# Substitutions in an antibody Fv against venom toxin OcyC11

The target is venom toxin OcyC11 from Opisthacanthus cayaporum: NIPGTCRTHTGIILLSGEEWKDPNHCSTYRCSIFDGEAELEGVTCAAYHVPPHCRLVSAANELYPQCCPTVICSDKSR

Starting Fv, numbered sequentially along each chain: VH: EVTLKESGPALVKPTQTLTLTCTFSGFSLSTGVVTVGWIRQPPGKALEWLANISWSDNKLYNPSLKNRLTISKDTSKNQVVLTMTNMDPVDTATYYCARREEISLDVWGQGTMVTVSS VL: DIQMTQSPSSLSASVGDRVTITCLASEDIYDLLAWYQQKPGKAPKLLIYAADDLQSGVPSRFSGSGSGTDYTLTISSLQPEDFATYYCQQIGSSPWTFGGGTKVEIK

A model of the two together, with the target as the first chain:
Amino acid sequence: NIPGTCRTHTGIILLSGEEWKDPNHCSTYRCSIFDGEAELEGVTCAAYHVPPHCRLVSAANELYPQCCPTVICSDKSR
Amino acid sequence: EVTLKESGPALVKPTQTLTLTCTFSGFSLSTGVVTVGWIRQPPGKALEWLANISWSDNKLYNPSLKNRLTISKDTSKNQVVLTMTNMDPVDTATYYCARREEISLDVWGQGTMVTVSS
Amino acid sequence: DIQMTQSPSSLSASVGDRVTITCLASEDIYDLLAWYQQKPGKAPKLLIYAADDLQSGVPSRFSGSGSGTDYTLTISSLQPEDFATYYCQQIGSSPWTFGGGTKVEIK
Repeated sequence: NIPGTCRTHTGIILLSGEEWKDPNHCSTYRCSIFDGEAELEGVTCAAYHVPPHCRLVSAANELYPQCCPTVICSDKSR
Repeated sequence: EVTLKESGPALVKPTQTLTLTCTFSGFSLSTGVVTVGWIRQPPGKALEWLANISWSDNKLYNPSLKNRLTISKDTSKNQVVLTMTNMDPVDTATYYCARREEISLDVWGQGTMVTVSS
Repeated sequence: DIQMTQSPSSLSASVGDRVTITCLASEDIYDLLAWYQQKPGKAPKLLIYAADDLQSGVPSRFSGSGSGTDYTLTISSLQPEDFATYYCQQIGSSPWTFGGGTKVEIK
């Protein structure tokens, strides 16, 4: 282990201030120093409530946040 | 064998935008192991870090220059591009691209001299 | 921003001398310090990373030491090919800053 650095669950070393976007999960991780200790903070997509006439659509082959799903709803009057 | 090579104009006029390309071989930015960065060195002066980009498109900029810098990559061409706006004679320097593997800039390009003058 | 104060700015020494160069960081950089050698007209070459780890292919007369804010590069027996300028760089906190350099001249 290298002091002052973060390690992702995939073994990648991040310096303080660096960010890693997970290609297999729509999430990102940022390394920072807090009180002399390196901390890795993860951010994932927002949780969505999906009404019956809507569906979640996500962008394949994108990284966070572009990979986050978008709610698309059909026009009920049609 | 890992190599990097900088290309771009040798002479730029004040206020113009500089575009530099780093073309590399022997490694890929398609993995999360390495980053490519830009460092400059004015004649006879110390080195100054400018920007980094990783395979996951994570970009970091020197805050003293962040409004002037844009870094991007083209993974299919093994290229990293740096754009620096509003050039000034104080920006005259040799510009290097380098690979960072984990915690070290282990391979550097030969550098390209950019002169900013009217 | 973390300032790196490198000293001396220049020195002259004889072949075979032991040479030391120091870098002081304005804050703890957690041993995340690299040393580079640069010869005129050439790009910097990595010598030492993580304060004391020798890069592959670098002669063993080069060594690094230090912790916290105080770091030292030592050349145990100076050789004619060691004429160069040496730089430290911290990567503990962005922006990643370099020392001002130490020019080593062989007498």

All structures and outcomes here are computed, not measured, and real binding may differ.

## Step 1: threonine in place of heavy Arg100, tyrosine in place of heavy Ile103, tryptophan in place of light Tyr30

Heavy Arg100 touches target Leu15 and forms a salt bridge with Glu18, heavy Ile103 meets target Ile2, and light Tyr30 covers target Pro3, Gly4, Ile33 and Gly36. The predicted effect on binding is a reduction, so the starting design remains the parent, the best design so far. No reliable pose emerges to explain why.

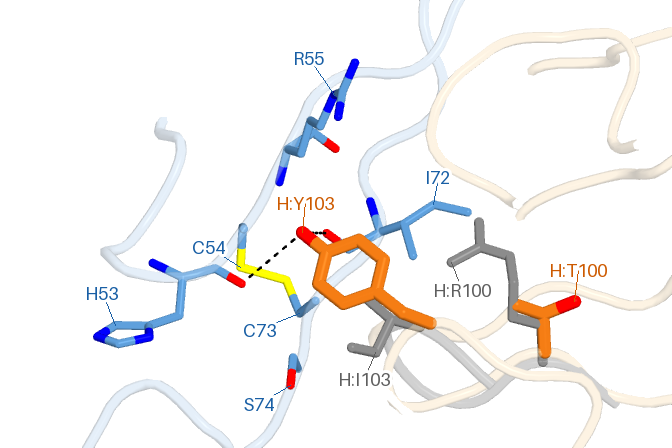
Heavy Thr100 and Tyr103 (orange) near target His53, Arg55 and Ile72 (blue), with the old side chains (gray) overlaid on the new pose. Only one of the repeated predictions is pictured each time, with dashes for its possible hydrogen bonds; the description keeps to bonds found in a majority of the models.

## Step 2: asparagine in place of heavy Ser54

Heavy Ser54 has no steady target contact. Predicted affinity rises slightly, and this becomes the parent. Asparagine hydrogen-bonds to the target Glu19 backbone, probably because its amide reaches farther than serine's hydroxyl.

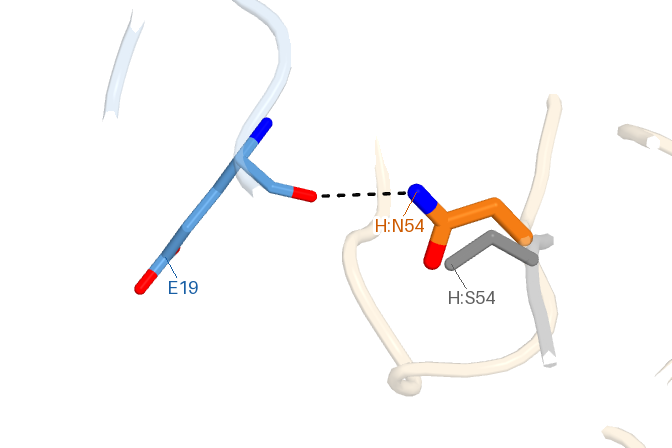
Asparagine at heavy 54, with target Glu19.

## Step 3: serine in place of heavy Asn58

Heavy Asn58 rests against target Glu19 and hydrogen-bonds to its backbone. With serine in place, modelled binding rises slightly, and the substitution is kept. Both contacts persist, and heavy Ser56 regains a hydrogen bond to the target Lys21 backbone. A smaller residue may let the loop settle against this strand.

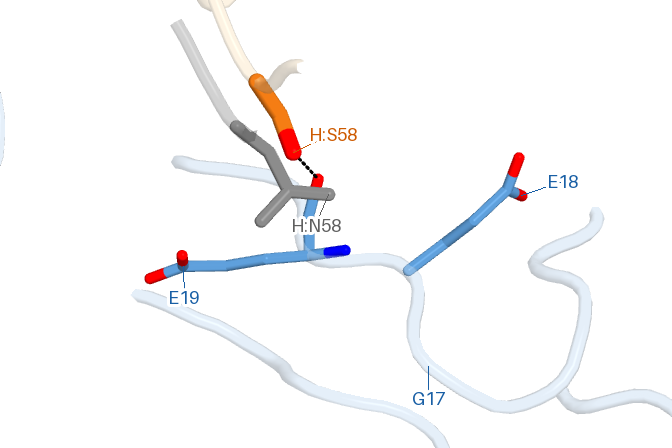
Serine at heavy 58, with target Gly17 to Glu19.

## Step 4: asparagine in place of heavy Glu102, threonine in place of light Tyr30, tryptophan in place of light Ile91

Heavy Glu102 touches target Ile13, light Tyr30 the patch around target Gly4, and light Ile91 target Leu15. Together the substitutions weaken predicted binding and are dropped. The pose is too uncertain to suggest a cause.

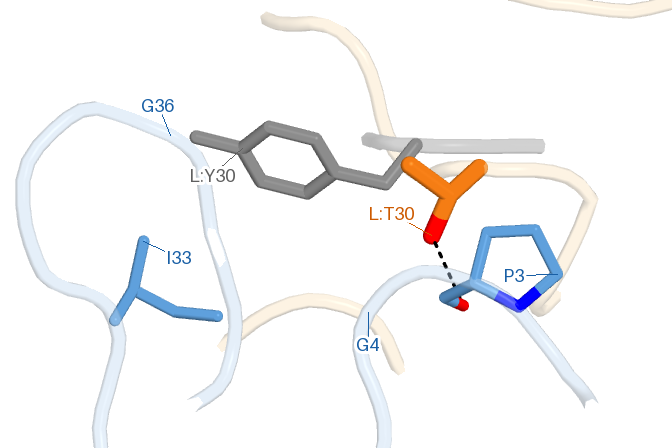
Threonine at light 30, with target Pro3, Gly4, Ile33 and Gly36.

## Step 5: asparagine in place of heavy Val33, valine in place of heavy Leu105, phenylalanine in place of light Trp96

Heavy Val33 touches target Ile12, light Trp96 meets target Leu15 and Glu18, and heavy Leu105 has no steady contact. The computed effect is about neutral, so the parent stays. Those contacts survive, and heavy Asn33 bonds to the target Ile13 backbone. Gains may be offset by losses, including heavy Asn54's hydrogen bond.

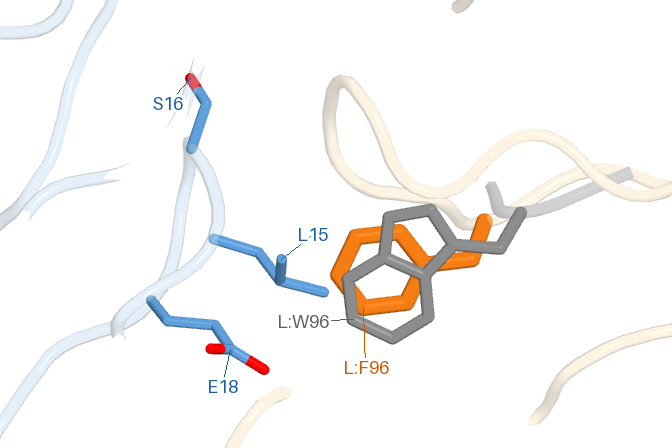
Phenylalanine at light 96, with target Leu15, Ser16 and Glu18.

## Step 6: asparagine in place of heavy Val33, leucine in place of light Ile91, asparagine in place of light Ser93

Heavy Val33 and light Ile91 touch target Ile12 and Leu15 respectively, while light Ser93 lacks a steady partner. Predicted affinity rises, and all three carry forward. Both contacts remain, light Asn93 hydrogen-bonds to target Ser16, and heavy Trp55 picks up target Ile12. The new polar contact plausibly helps, but its contribution is not isolated.

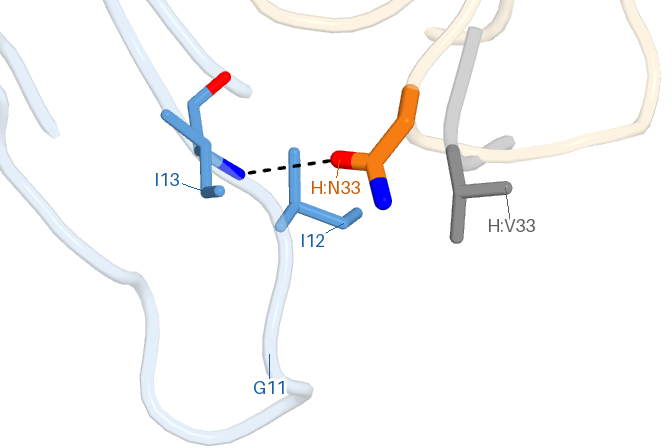
Asparagine at heavy 33, with target Gly11 to Ile13.

## Step 7: valine in place of heavy Thr35, arginine in place of heavy Ser104, phenylalanine in place of light Trp96

Heavy Thr35 grazes target Glu18, heavy Ser104 makes no lasting contact, and light Trp96 lies against target Leu15 and Glu18. With these substitutions, modelled binding rises, giving a new parent. Phenylalanine keeps both contacts, while valine and arginine make no steady ones. Heavy Asn33 gains a bond to the target Gly11 backbone, so the benefit may be indirect.

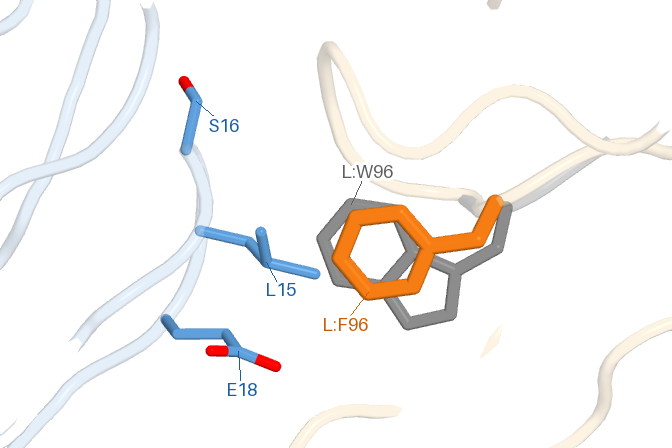
Phenylalanine at light 96, with target Leu15, Ser16 and Glu18.

## Step 8: alanine in place of heavy Trp55, aspartate in place of heavy Ser58, valine in place of heavy Ile103

Heavy Trp55 spans target Ile12, Trp20 and Pro23, while the serine holds target Glu19 and the isoleucine target Ile2. The set slightly weakens predicted binding and is dropped. Alanine loses the ring's contacts, valine keeps Ile2, and aspartate bonds to the target Lys21 backbone. Heavy Asn54 and Ser56 lose their bonds to the target backbone, though the new contacts may partly compensate.

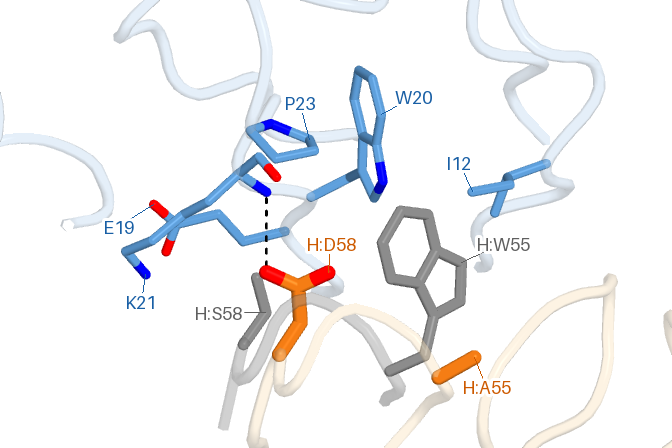
Alanine at heavy 55 and aspartate at heavy 58, with target Ile12, Trp20 and Lys21.

## Step 9: arginine in place of heavy Ser56, isoleucine in place of heavy Arg100, valine in place of light Leu32

Heavy Ser56 contacts target Trp20 and Lys21, heavy Arg100 pairs with target Glu18, and light Leu32 touches target Gly4 and Thr5. The expected effect on binding is a large reduction, and the parent stays. Without a dependable pose, the lost positive charge is only a suspect.

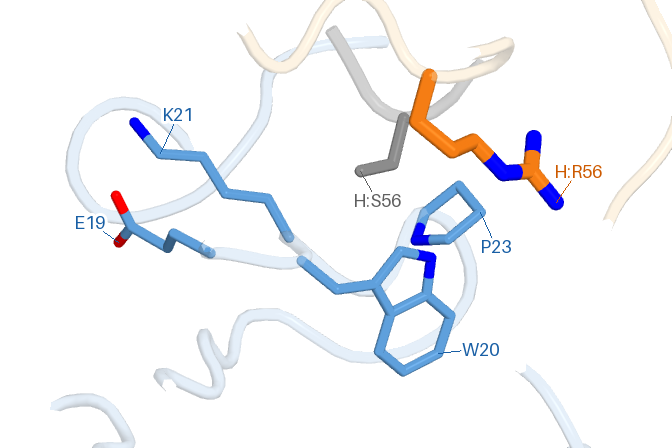
Arginine at heavy 56, with target Glu19, Trp20 and Lys21.

## Step 10: glutamate in place of light Gln55

Light Gln55 makes no consistent target contact. Predicted affinity holds steady, and the substitution is not kept. Glutamate finds no partner either, which probably explains the indifference.

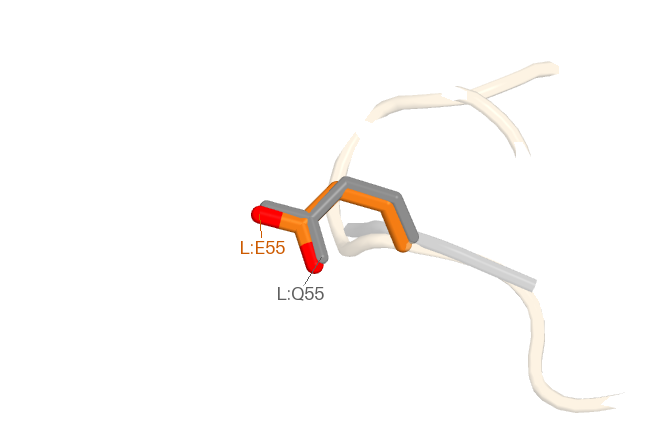
Glutamate at light 55, with no target residue close enough to draw.

## Step 11: tyrosine in place of heavy Ser58

Heavy Ser58 bonds to the target Glu19 backbone. With tyrosine in place, computed binding falls, so serine stays. Tyrosine bonds to the target Gly17 backbone instead, while heavy Trp55 loses target Trp20 and heavy Leu60 loses Gly17. The bulky ring seems to displace its neighbours.

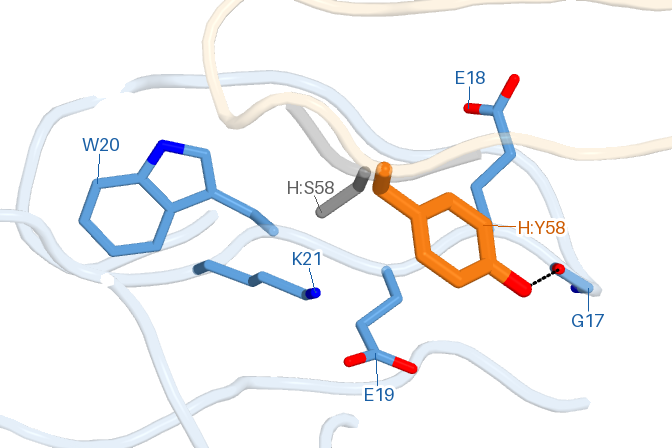
Tyrosine at heavy 58, with target Gly17 to Lys21.

## Step 12: valine in place of heavy Asn33, histidine in place of heavy Arg100, tryptophan in place of light Leu32

Heavy Asn33 bonds to the target backbone at Gly11 and Ile13, heavy Arg100 pairs with target Glu18, and light Leu32 meets target Gly4 and Thr5. The combination greatly weakens predicted binding and is discarded. No trustworthy pose is available to distinguish lost bonds from crowding.

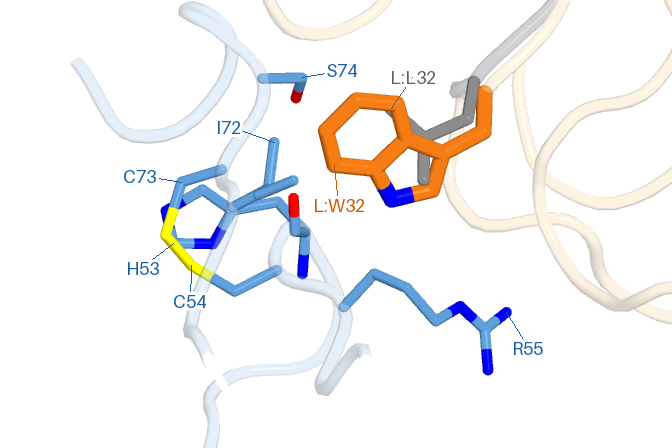
Tryptophan at light 32 near target His53, Arg55 and Ile72, with the old binder overlaid on the new pose.

## Step 13: threonine in place of heavy Asn33

Besides its two hydrogen bonds, heavy Asn33 leans on target Ile12 and Ile13. The predicted effect is about neutral, and asparagine stays. Threonine only brushes Ile12, suggesting that those bonds add little overall, perhaps because they merely replace bonds to water.

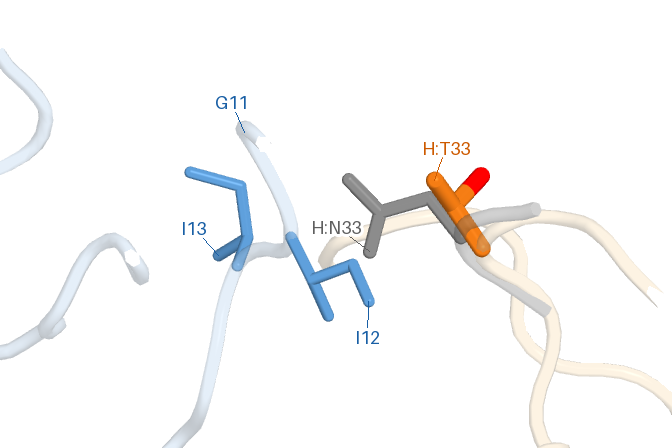
Threonine at heavy 33, with target Gly11 to Ile13.

## Step 14: serine in place of heavy Asn33, tryptophan in place of light Tyr30, asparagine in place of light Ser94

Heavy Asn33 holds target Gly11 to Ile13, light Tyr30 covers target Gly4 and Ile33, and light Ser94 bonds backbone to backbone with target Ser16. Modelled affinity holds steady, leaving the parent unchanged. Serine keeps the Ile13 bond and tryptophan adds target Pro3, but asparagine only skims Ser16. Gains and losses may cancel.

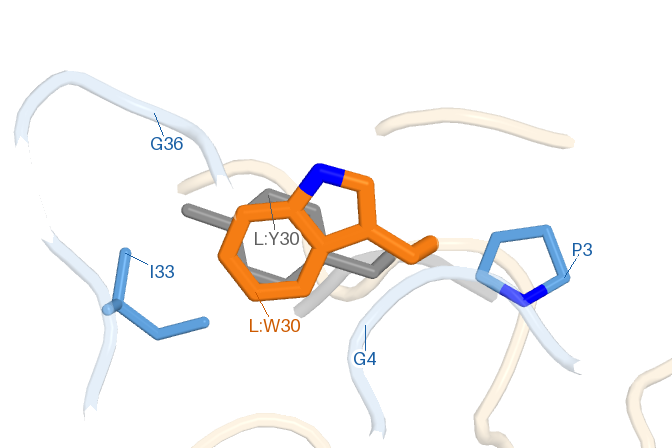
Tryptophan at light 30, with target Pro3, Gly4 and Ile33.

## Step 15: valine in place of heavy Asn33, serine in place of both heavy Asn54 and light Asn93

These asparagines hydrogen-bond to target Gly11 and Ile13, to Glu19, and to Ser16, respectively. With the original residues back, predicted binding falls, so the asparagines stay. Each replacement makes only glancing contact, and light Ser94 loses its Ser16 bond too. Since heavy 33 tolerates threonine, the other two positions may matter more.

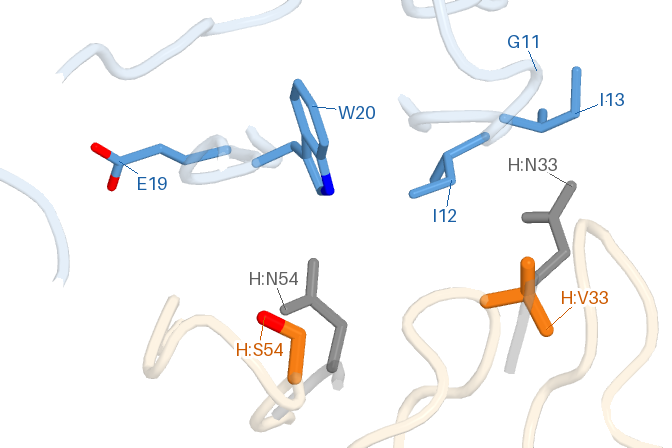
Valine at heavy 33 and serine at heavy 54, with target Ile12 and Glu19.

## Step 16: tyrosine in place of heavy Arg100

Heavy Arg100 lies against target Leu15 and pairs with Glu18. Tyrosine weakens computed binding and is dropped. It touches both residues and hydrogen-bonds to Glu18, but a neutral hydroxyl probably cannot replace a salt bridge. Contacts also shift elsewhere, with heavy Glu102 losing target Ile13.

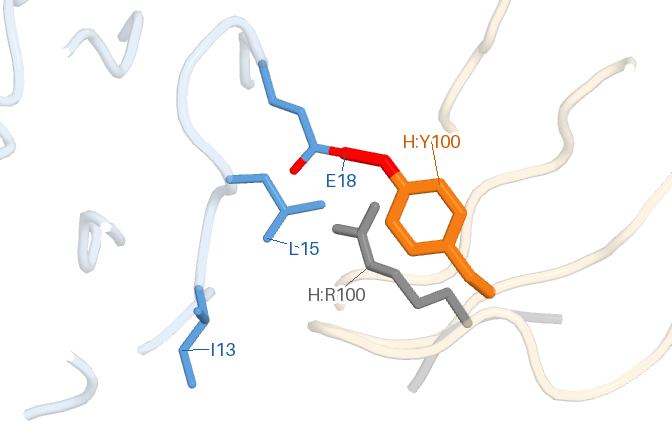
Tyrosine at heavy 100, with target Ile13, Leu15 and Glu18.

## Step 17: threonine in place of heavy Asn33, arginine in place of heavy Ser58, isoleucine in place of heavy Leu60

The asparagine contacts target Gly11 to Ile13, the serine target Glu19, and the leucine target Gly17 and Glu18. The predicted effect is a large reduction in binding, so the parent stands. Threonine touches Ile12 and isoleucine keeps leucine's contacts, while arginine bonds to the Gly17 backbone, as tyrosine did. Heavy Glu102 and Ile103 lose their contacts. Bulk at heavy 58 is a plausible cause, though not isolated here.

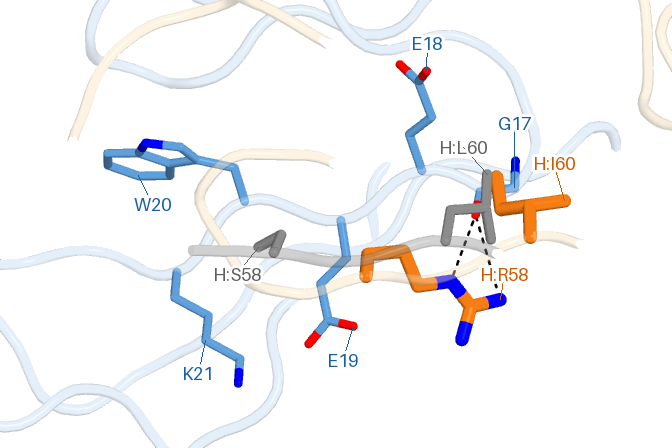
Arginine at heavy 58 and isoleucine at heavy 60, with target Gly17 to Lys21.

## Step 18: tyrosine in place of heavy Leu60, isoleucine in place of light Leu91, tryptophan in place of light Phe96

Heavy Leu60 touches target Gly17 and Glu18, light Leu91 target Leu15, and light Phe96 both Leu15 and Glu18. Expected affinity falls, and none is kept. Tyrosine trades Gly17 for a bond to the target Glu19 backbone. The light replacements keep their contacts, but light Asn93 and Ser94 loosen their hold on target Ser16, possibly because their loop shifts.

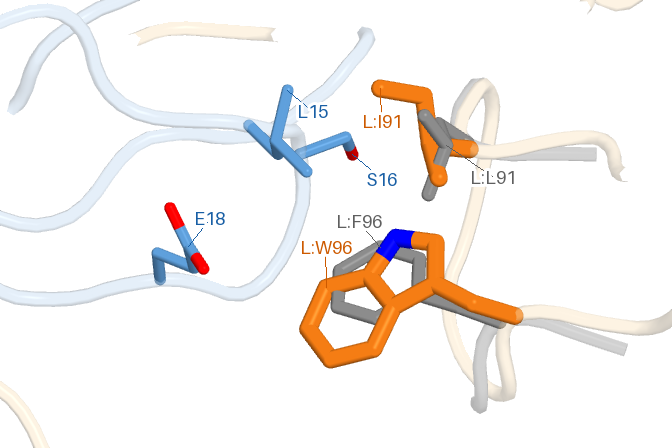
Isoleucine at light 91 and tryptophan at light 96, with target Leu15, Ser16 and Glu18.

## The final design and what the predictions favor

The best design comes from step 7 and includes the substitutions of steps 2, 3 and 6. It is predicted to bind far better than the start, with moderate confidence in the modelled interface.

Final sequence: VH: EVTLKESGPALVKPTQTLTLTCTFSGFSLSTGNVVVGWIRQPPGKALEWLANINWSDSKLYNPSLKNRLTISKDTSKNQVVLTMTNMDPVDTATYYCARREEIRLDVWGQGTMVTVSS VL: DIQMTQSPSSLSASVGDRVTITCLASEDIYDLLAWYQQKPGKAPKLLIYAADDLQSGVPSRFSGSGSGTDYTLTISSLQPEDFATYYCQQLGNSPFTFGGGTKVEIK

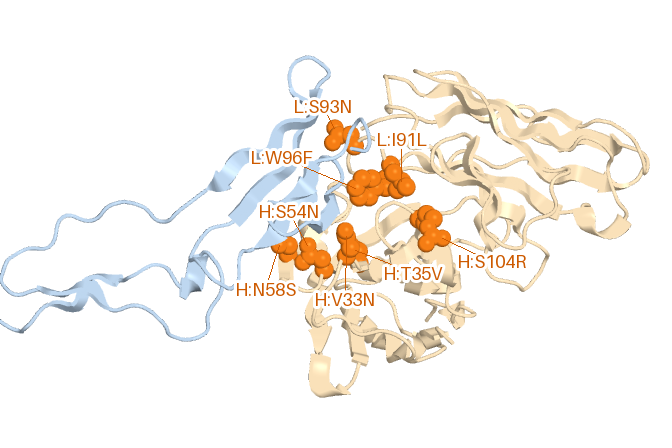
The final complex, with the target pale blue, the binder pale orange and substituted side chains as orange spheres.

The predictions favor arginine at heavy 100 opposite target Glu18, with hydrophobic light Leu91 and Phe96 around target Leu15. Compact polar residues at heavy 54, 56 and 58 bond to the target backbone at Glu19 and Lys21, while light Asn93 and Ser94 hold target Ser16. Aromatic rings at heavy 55 and light 30 cover the patches around target Trp20 and Ile33, and heavy 33 accepts several small polar side chains.

They argue against bulk at heavy 58, loosening the hold on target Ser16, and replacing heavy Arg100, since every variant without it is predicted to bind more weakly.